# Shaping an antibody interface on an HxlR-type protein

The starting design is an antibody Fv that lies across a helical face of its target, an HTH hxlR-type domain-containing protein from Actinomycetes. VH covers the helices, while VL meets an adjoining loop and strands. All structures and binding outcomes here come from computation, not measurement.

Target: MLQWQAEHVCSADQKSLTREILTRLGDKWTMLVVSTLAAGPQRFGSLLAQINGLSHRMLTVTLRALERDGLVSRTAYAEVPPRVEYELTPLGGTLIEIVGTVIDWVDGHQGEVRENRAAFDA

Starting design: VH: EVQLVESGGGLVQPGGSLRLSCAASGFTLSLYLMHWVRQAPGKGLEWVGWIMPVFGITNYADSVKGRFTISADTSKNTAYLQMNSLRAEDTAVYYCARMDFYYKKDSGLRFYKYYWGQGTLVTVSS VL: DIQMTQSPSSLSASVGDRVTITCRASQDINNYLAWYQQKPGKAPKLLIYSASYLQSGVPSRFSGSGSGTDFTLTISSLQPEDFATYYCQQQYDGKYTFGQGTKVEIK

Folding the sequences together gives this model.
């Protein structure tokens, strides 16, 4: 961690991007959309139906941000009616391993975290 | 060792309801897709649906949408299939299965592997 | 839902025969297709993933090919243990549709 920072000549732009990506990883809707897309391409309506509490506006904002960062691609197929699908890009797929690692950490340590929380709140 | 044990199958009348359980051991329910797949006697495999237990995200085949609900209780390490408005064509052995997700970084290739339970028989008959 | 059509629905063959089973998707599914073998009373066994990749522990006489909408499973020299029912499954759109199956019987 410290060695990584010392070895990089970080521009203000690189630090800002790192912060933006870390913030995105902590966003509830972003992670739910990314995780749902791990199962394969989905239409907008399918994502909206599968993710409880997700609004149309929030899904639009989330997909646009993911598309802007190259984590999701949008494809429109020439059919009647037109079929539009969203899919993880190869870059977006690399996030699934990160999400899985975080979940594994929580699964492995949730008892200790719950005990620590109880002690603090007492 | 990964094990999945289905239970709750039996005889039910058309229009009735039944809840199946899939008790998991050897792993914790997490980002995996927990599937239900059924097979009518002498017939082929039919995908029913899945749940991602950590987030409660589900998907269903059109043939069961609105009648069946998949859920999970992570504290009991168990997935469930609630079947309502049952029809004779719902008669089948119902398997639960854990689906692992694999994603190859270089190509973006994704693929999936099941770990199957033994199945439980549901018979819908008047 | 994406429809998966297998052909033939059944076939009879002898040990040593080359067997070919086809699967057609109702839309382009890229290479997101798996092949399974199922024997009576058993859970399905994965043979081929991503259309053409042989699963670990599966004999090399099994091979898969195709992309888009048309896919083929080939058994180069049928063995006695290969008499079973074979299923394709699309794994493209988060709705994991199976084909109707192809039963391979002894002649």
């Amino acid at each position: 961690m410290l060695q990584w920072q010392a070895e990089h000549v970080c521009s203000a732009d690189q630090k800002s991007l790192t912060r933006e990506i870390l913030t995105r990883l902590g966003d509830k809707w972003t992670m739910l959309v990314v995780s749902t897309l791990a199962a394969g391409p989905q239409r907008f309506g399918s994502l909206l139906a599968q993710i409880n509490g997700l609004s149309h506006r929030m899904l639009t904002v989330t997909l646009r941000a993911l598309e802007r960062d190259g984590l999701v691609s949008r494809t429109a197929y020439a059919e009647v009616p037109p079929r539009v699908e969203y899919e993880l890009t190869p870059l977006g797929g690399t996030l699934i391993e990160i999400v899985g690692t975080v979940i594994d950490w929580v699964d492995g340590h949730q008892g200790e975290v719950r005990e620590n929380r109880a002690a603090f709140d007492a | 060792e990964v094990q999945l044990v289905e239970s709750g199958g039996g005889l039910v009348q058309p229009g009735g309801s039944l809840r199946l359980s899939c008790a998991a051991s050897g792993f914790t329910l997490s980002l995996y897709l927990m599937h239900w797949v059924r097979q009518a006697p002498g017939k082929g495999l039919e995908w029913v649906g899945w749940i991602m237990p950590v987030f409660g995200i589900t998907n269903y085949a059109d043939s069961v949408k609105g009648r069946f609900t998949i859920s999970a209780d992570t504290s009991k390490n168990t997935a469930y299939l609630q079947m309502n408005s049952l029809r004779a064509e719902d008669t089948a052995v119902y398997y639960c299965a854990r689906m692992d997700f694999y994603y190859k970084k270089d190509s973006g290739l994704r693929f999936y592997k099941y770990y199957w339970g033994q199945g439980t028989l549901v018979t819908v008959s008047s | 839902d994406i429809q998966m059509t297998q052909s033939p629905s059944s076939l009879s063959a002898s040990v040593g025969d080359r067997v070919t089973i086809t699967c057609r998707a109702s839309q382009d599914i890229n290479n997101y297709l798996a092949w399974y073998q199922q024997k009576p009373g058993k859970a399905p066994k994965l043979l081929i993933y991503s259309a053409s990749y042989l699963q670990s522990g599966v004999p090399s006489r099994f091979s898969g090919s195709g992309s888009g909408t048309d896919f083929t499973l080939t058994i180069s020299s049928l063995q006695p243990e290969d008499f079973a029912t074979y299923y394709c499954q699309q794994q493209y759109d988060g709705k994991y549709t199976f084909g109707q199956g192809t039963k391979v019987e002894i002649k």

Numbering runs sequentially along each chain. Antibody residues are marked VH or VL, and unmarked residues belong to the target.

CDR-H2 rests against Leu32, Ser35 and Thr36, and both CDR-H1 and CDR-H2 reach Ile103. CDR-H3 and CDR-L3 converge on the backbone of Ala39. Each step is compared with the reference, the best design so far.

## Around Ala39 and the neighboring loop

Step 1 makes VH Leu33→Met + VH Asn59→Asp + VL Tyr96→Met. The original residues respectively graze Ala39, lie against Gln50 and hydrogen-bond to the Ala39 backbone. The predicted effect is negative. VH Met33 reaches Ala39, but VH Asp59 withdraws from Gln50 and VL Met96 has no hydroxyl to donate a bond. These losses may outweigh the added packing.

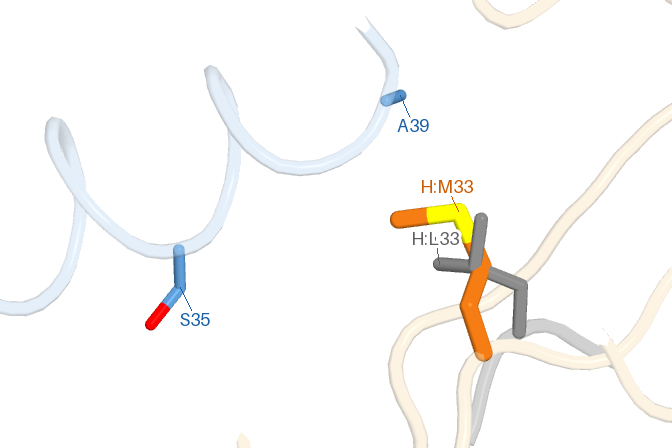
VH Leu33→Met beside Ser35 and Ala39, with the old side chain gray, the new one orange and target residues blue. These views use one predicted model apiece and draw its polar contacts as dashes; some don't hold up in repeat predictions, and the text doesn't count them.

Step 2 tries VH Asn59→Lys + VL Gln27→Phe + VL Tyr92→Arg. VH Asn59 contacts Gln50, VL Gln27 skims Arg83 and Glu85, and VL Tyr92 lies on Pro41 while hydrogen-bonding to Tyr77 and Glu85. Again the predicted effect is negative. VH Lys59 bonds to Gln42 and Ser46, VL Phe27 meets Glu79 and Arg83, and VL Arg92 forms a salt bridge with Glu85. Although the VL Asp93 backbone bond to Gln42 disappears, the contacts do not clearly explain the decline.

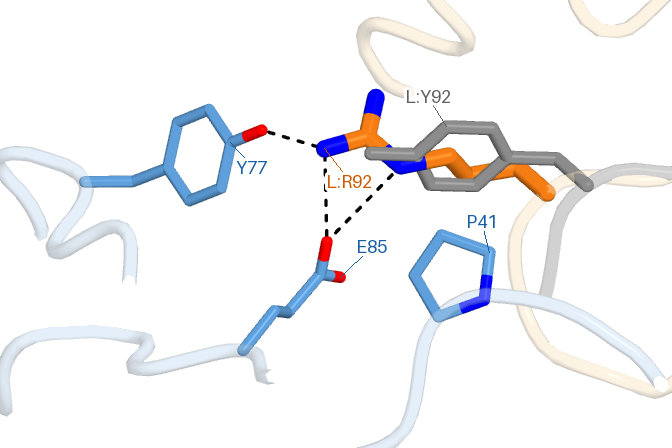
VL Tyr92→Arg among Pro41, Tyr77 and Glu85.

## CDR-H1 and the Ile103 helix

Step 3 introduces VH Thr28→Ser + VH Leu29→Phe + VH Leu31→Arg. The first two positions only brush Asp107, while VH Leu31 sits against Val99 and Ile103. The predicted effect is positive, and this design becomes the reference. VH Arg31 forms salt bridges with Glu97 and Asp104 while lying along Gly100 and Ile103. VH Ser28 hydrogen-bonds to Asp107, and VH Phe29 makes no lasting contact. Arginine's long stem and charged tip plausibly suit this partly nonpolar, partly acidic helix, though its contribution is not isolated.

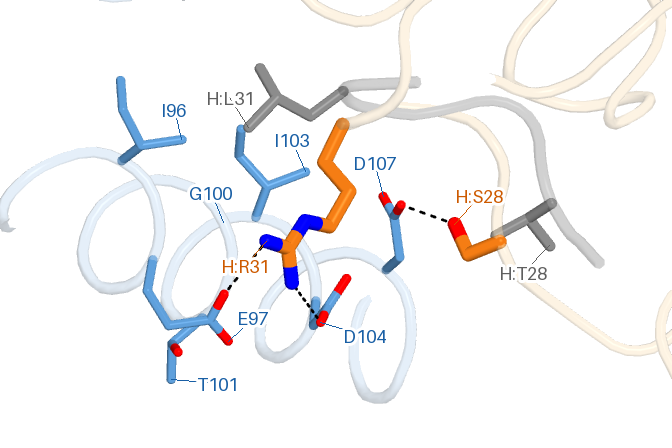
VH Leu31→Arg and VH Thr28→Ser facing Glu97, Ile103, Asp104 and Asp107.

Step 4, VH Leu33→Phe + VH Val54→Phe, replaces side chains touching Ala39 and Ile103, respectively. With a positive predicted effect, both mutations enter the reference. VH Phe33 spans Ala38 and Ala39, VH Phe54 extends to Val106, and VH Phe55 gains Met31. Broader nonpolar coverage probably compensates for VH Ser28 leaving Asp107.

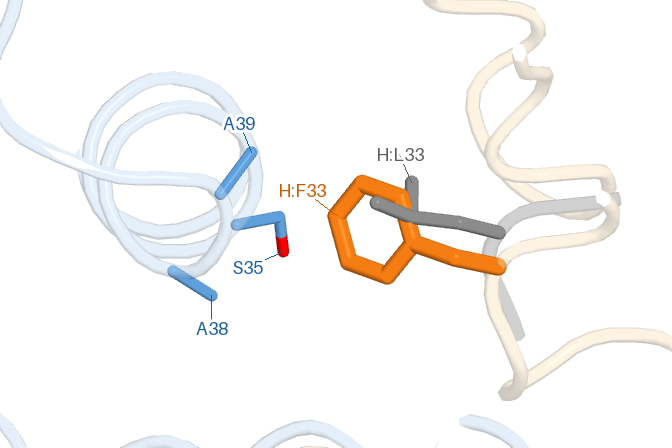
VH Leu33→Phe near Ser35, Ala38 and Ala39.

Step 5 combines VH Phe33→Ile + VH Phe54→Leu + VL Tyr32→Arg. The rings cover the alanine pair and the Ile103–Val106 patch, and the tyrosine hydrogen-bonds to Glu87. The predicted effect is strongly negative. VH Ile33 hardly reaches Ala39, and VH Leu54 loses Val106. A salt bridge from VL Arg32 to Glu87 apparently cannot repay the lost packing.

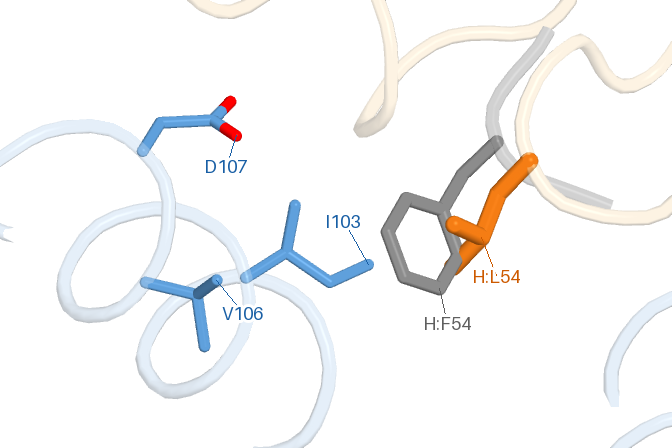
VH Phe54→Leu beside Ile103, Val106 and Asp107.

Step 6 makes VH Phe33→Ala + VH Thr58→Pro + VH Arg110→Lys. These positions respectively cover the alanines, graze Gln50 and pair with Glu87. A large negative effect is predicted. VH Ala33 loses contact, VH Pro58 stays marginal, and VH Lys110 gives up the salt bridge. VH Trp50 and VL Tyr96 also lose packing against Ala39, suggesting that the whole cluster loosens.

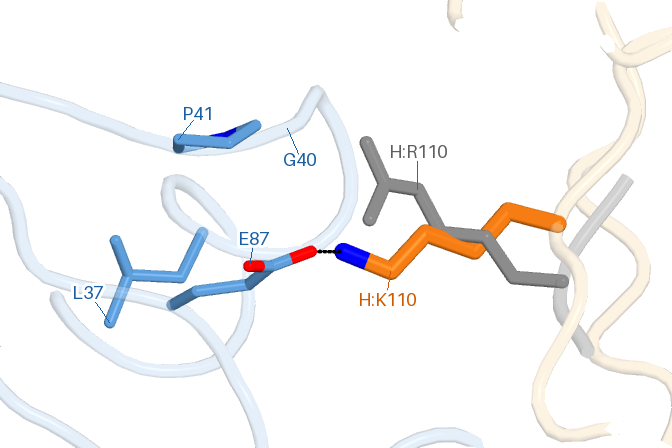
VH Arg110→Lys near Gly40, Pro41 and Glu87.

## CDR-L3 and the heavy-chain contacts

In step 7, VH Phe111→Leu + VL Asp93→Asn changes a residue with no lasting target contact and one whose backbone bonds to Gln42. The predicted effect is neutral, so the reference stays. VH Leu111 remains uninvolved and VL Asn93 only skims Pro41 and Gln42. A new bond from VH Arg110 to the Leu88 backbone may offset the lost one.

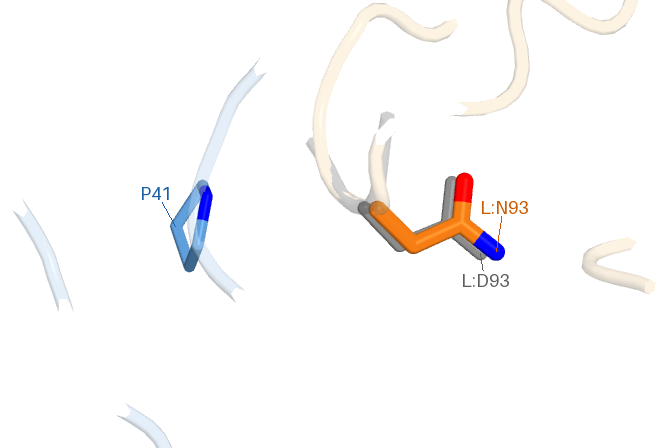
VL Asp93→Asn next to Pro41.

Step 8 tests VH Arg31→Ser + VH Phe33→Tyr + VL Tyr92→Trp. The old residues engage Glu97 and Asp104, the alanine pair, and Pro41, Tyr77 and Glu85, respectively. Here the predicted effect is sharply negative. VH Ser31 hydrogen-bonds to Asp104 but cannot form salt bridges. VH Tyr33 bonds to the Ser35 backbone while losing Ala38, and VL Trp92 drops the Tyr77 bond. The lost charge pairing is a likely contributor.

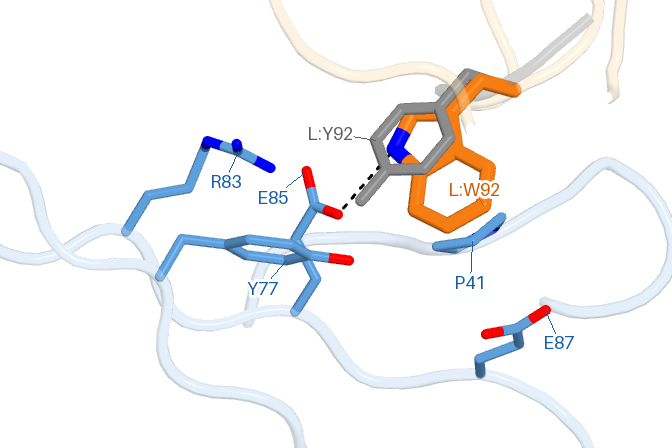
VL Tyr92→Trp among Pro41, Tyr77, Arg83 and Glu85.

Step 9 is VH Ser28→Arg + VH Tyr103→Asp + VL Gly94→Leu. The serine grazes Asp104, the tyrosine lies on Pro90 and Gly93, and the glycine shares a backbone hydrogen bond with Ala39. The predicted effect proves negative. VH Arg28 pairs with Asp107, but VH Asp103 retains little contact, and VL Leu94 trades its backbone bond for packing against Ala39 and Gln42. Exchanging a broad ring for a short acid may be the costly part.

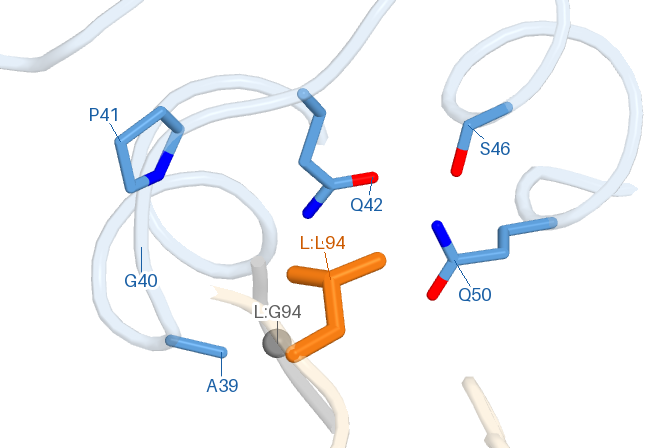
VL Gly94→Leu beside Ala39, Pro41 and Gln42.

Step 10 applies VH Arg31→Leu + VL Gln91→Phe + VL Tyr92→Phe. The arginine pairs with Glu97 and Asp104, the glutamine brushes Ala39, and the tyrosine bonds to Tyr77 and Glu85. The predicted effect is negative by a wide margin. VH Leu31 returns to Val99 and Ile103, VL Phe91 adds little, and VL Phe92 keeps packing but loses its hydrogen bonds. VL Asp28 also approaches the like-charged Glu79. As in step 8, removing the salt bridges probably matters.

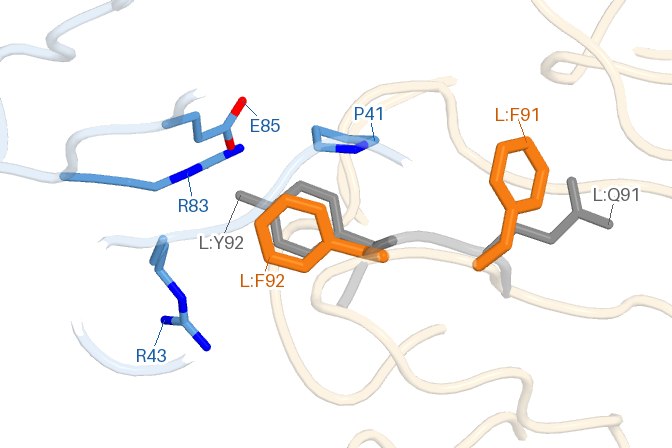
VL Tyr92→Phe and VL Gln91→Phe near Pro41, Arg43 and Glu85, with the old binder overlaid on the new pose.

## The CDR-H2 tip and CDR-H3

Step 11, VH Phe54→Tyr + VH Phe55→Leu, alters the rings covering Ile103 and Val106, and Met31, Leu32 and Ser35. This pair has a negative predicted effect. VH Tyr54 keeps only Ile103 and VH Leu55 only Leu32. This largely nonpolar surface seems to favor broad rings without a polar tip.

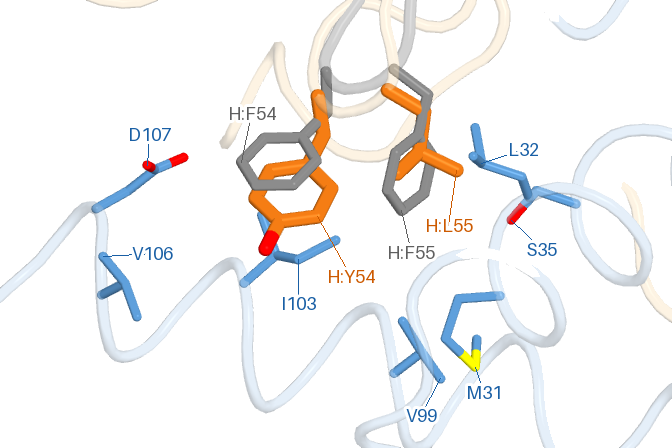
VH Phe55→Leu and VH Phe54→Tyr near Met31, Leu32, Ile103 and Val106.

Step 12 brings VH Phe54→Leu + VH Thr58→Lys + VH Tyr103→Lys. The old side chains respectively cover Ile103 and Val106, skim Gln50, and rest on Pro90 and Gly93. The predicted effect is negative. VH Lys103 shifts to Leu88, Thr89 and Pro90 and pairs with Glu87, while VH Lys58 stays peripheral. VH Leu54 again misses Val106, and CDR-L3 loses backbone bonds to Ala39 and Gln42. The new salt bridge seems insufficient compensation.

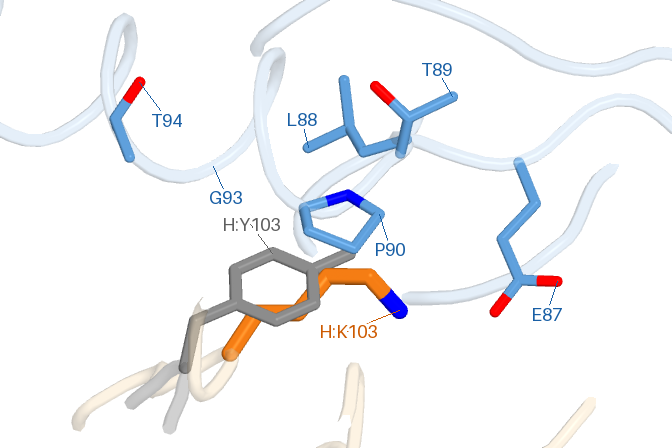
VH Tyr103→Lys near Glu87, Leu88, Pro90 and Gly93.

Step 13 makes VH Phe101→Ser + VH Tyr112→Lys + VL Tyr92→Ser. The first ring touches Ala38 and Ile96, the second covers the alanines and bonds to the Ala38 backbone, and the third engages Pro41, Tyr77 and Glu85. The predicted effect is negligible, and the reference is kept. Both serines make little contact, though VH Lys112 preserves the backbone bond. VL Gln27 and VL Asp28 now engage the strands at Arg83 and Tyr77, perhaps compensating. Even a well-connected tyrosine can thus be dispensable in some combinations.

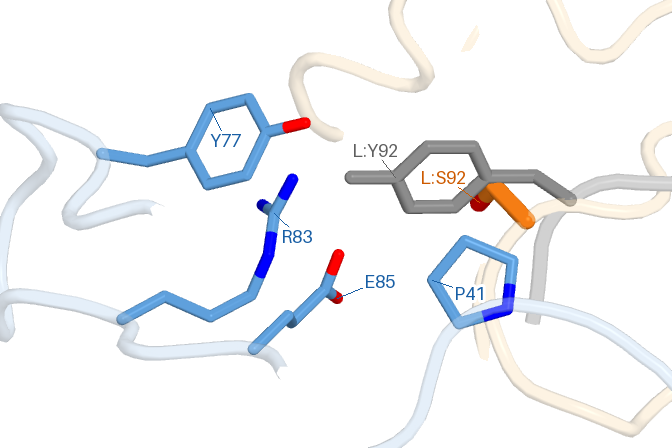
VL Tyr92→Ser beside Pro41, Tyr77 and Glu85.

Step 14 tries VH Phe33→Leu + VL Tyr92→Trp + VL Lys95→Arg. The phenylalanine spans the alanines, the tyrosine bonds to Tyr77 and Glu85, and the lysine has no stable partner on the target. A negative effect is predicted. VH Leu33 loses Ala38, VL Trp92 loses Tyr77, and VL Arg95 adds nothing. Reduced coverage of the alanines again offers a plausible reason.

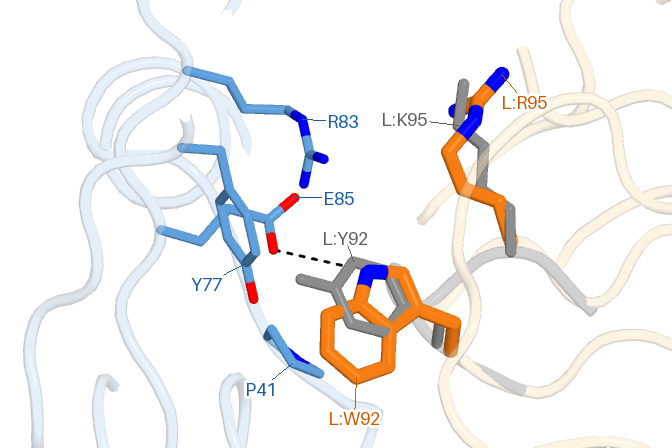
VL Tyr92→Trp and VL Lys95→Arg, shown with Pro41, Tyr77 and Glu85.

Step 15 combines VH Met52→Phe + VH Phe101→Gln + VL Asp93→Asn. The methionine grazes Ile103, the phenylalanine touches Ala38 and Ile96, and the aspartate's backbone bonds to Gln42. The predicted effect is positive, making this the new reference. VH Phe52 bridges Ser35 and Ile103, VH Gln101 keeps Ile96, and VL Asn93 keeps the backbone bond. VH Tyr103 now hydrogen-bonds to the backbone of Leu37 and Ala38, possibly using room vacated by VH Phe101. These gains appear to outweigh losing the salt bridge from VH Arg110 to Glu87.

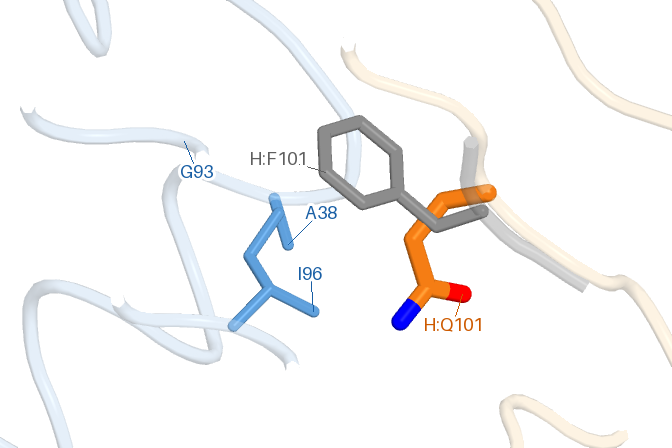
VH Phe101→Gln near Ala38, Gly93 and Ile96.

## The flanks of the site

Step 16, VL Asn93→Gly + VL Gly94→Ala + VL Tyr96→Phe, changes residues that hydrogen-bond to Gln42 or, for the latter two, the Ala39 backbone. The predicted effect is about nil, leaving the reference in place. Those bonds vanish, but VL Ala94 and VL Phe96 nestle against Ala39, and VH Arg110 regains Glu87. Packing and charge pairing may balance the loss.

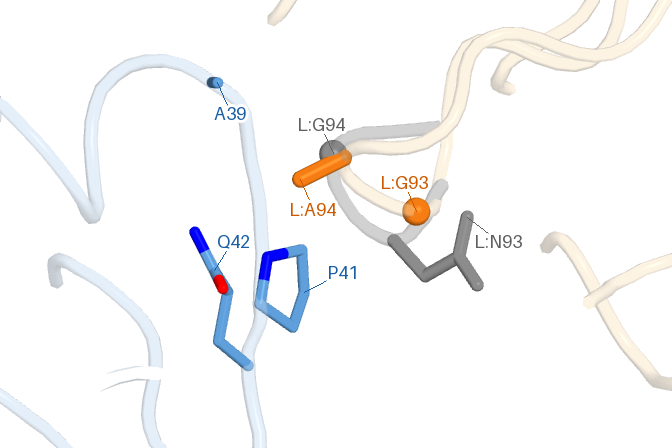
VL Gly94→Ala and VL Asn93→Gly beside Ala39, Pro41 and Gln42.

Step 17 makes VH Ser28→Asp + VH Ile57→Ser. The serine brushes Asp104, and the isoleucine lies against Leu32 and Gln50. The predicted effect is strongly negative. VH Asp28 sits close to Asp107, VH Ser57 abandons Leu32, and VH Tyr103 loses its backbone bonds. Charge repulsion and lost packing probably both contribute.

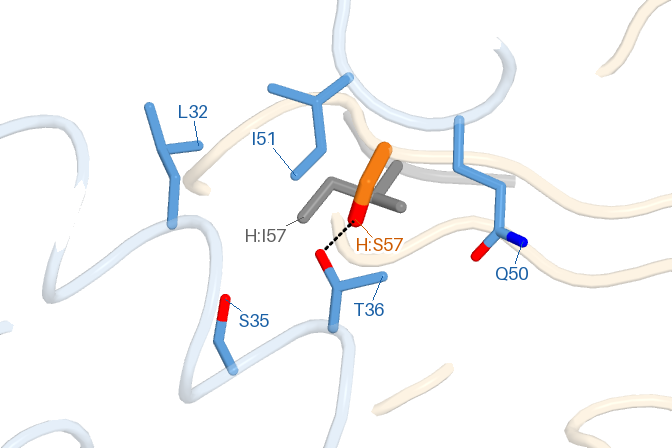
VH Ile57→Ser near Leu32, Thr36 and Gln50.

## What the target favors

The best design comes from step 15 and carries the mutations of steps 3, 4 and 15. It is predicted to bind far better than the start, with a confidently modelled interface.

Final design: VH: EVQLVESGGGLVQPGGSLRLSCAASGFSFSRYFMHWVRQAPGKGLEWVGWIFPFFGITNYADSVKGRFTISADTSKNTAYLQMNSLRAEDTAVYYCARMDQYYKKDSGLRFYKYYWGQGTLVTVSS VL: DIQMTQSPSSLSASVGDRVTITCRASQDINNYLAWYQQKPGKAPKLLIYSASYLQSGVPSRFSGSGSGTDFTLTISSLQPEDFATYYCQQQYNGKYTFGQGTKVEIK

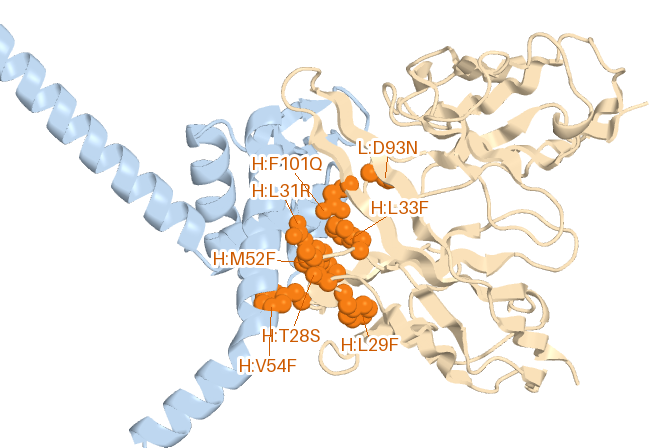
The final complex, with the target pale blue, the binder pale orange and side chains that differ from the start as orange spheres.

The predictions favor arginine at VH 31, reaching Glu97 and Asp104, and phenylalanine at VH 33, covering Ala38 and Ala39. They also favor phenylalanines at VH 52, 54 and 55 with isoleucine at VH 57, together spanning Met31, Leu32, Ser35, Ile103 and Val106. Tyrosine suits VH 103, where it packs and bonds to exposed backbone alongside a glutamine at VH 101. CDR-L3 supplies backbone bonds and a tyrosine at VL 92, but tolerates some rearrangement.

The predictions disfavor shrinking the nonpolar side chains at VH 33, 54, 55 and 57, adding a hydroxyl to the rings at VH 33 or 54, removing the charge at VH 31, and placing an acid near Asp107. New salt bridges at the rim do not rescue designs that give up central packing. Since every step combines mutations, these preferences remain inferences from recurring patterns.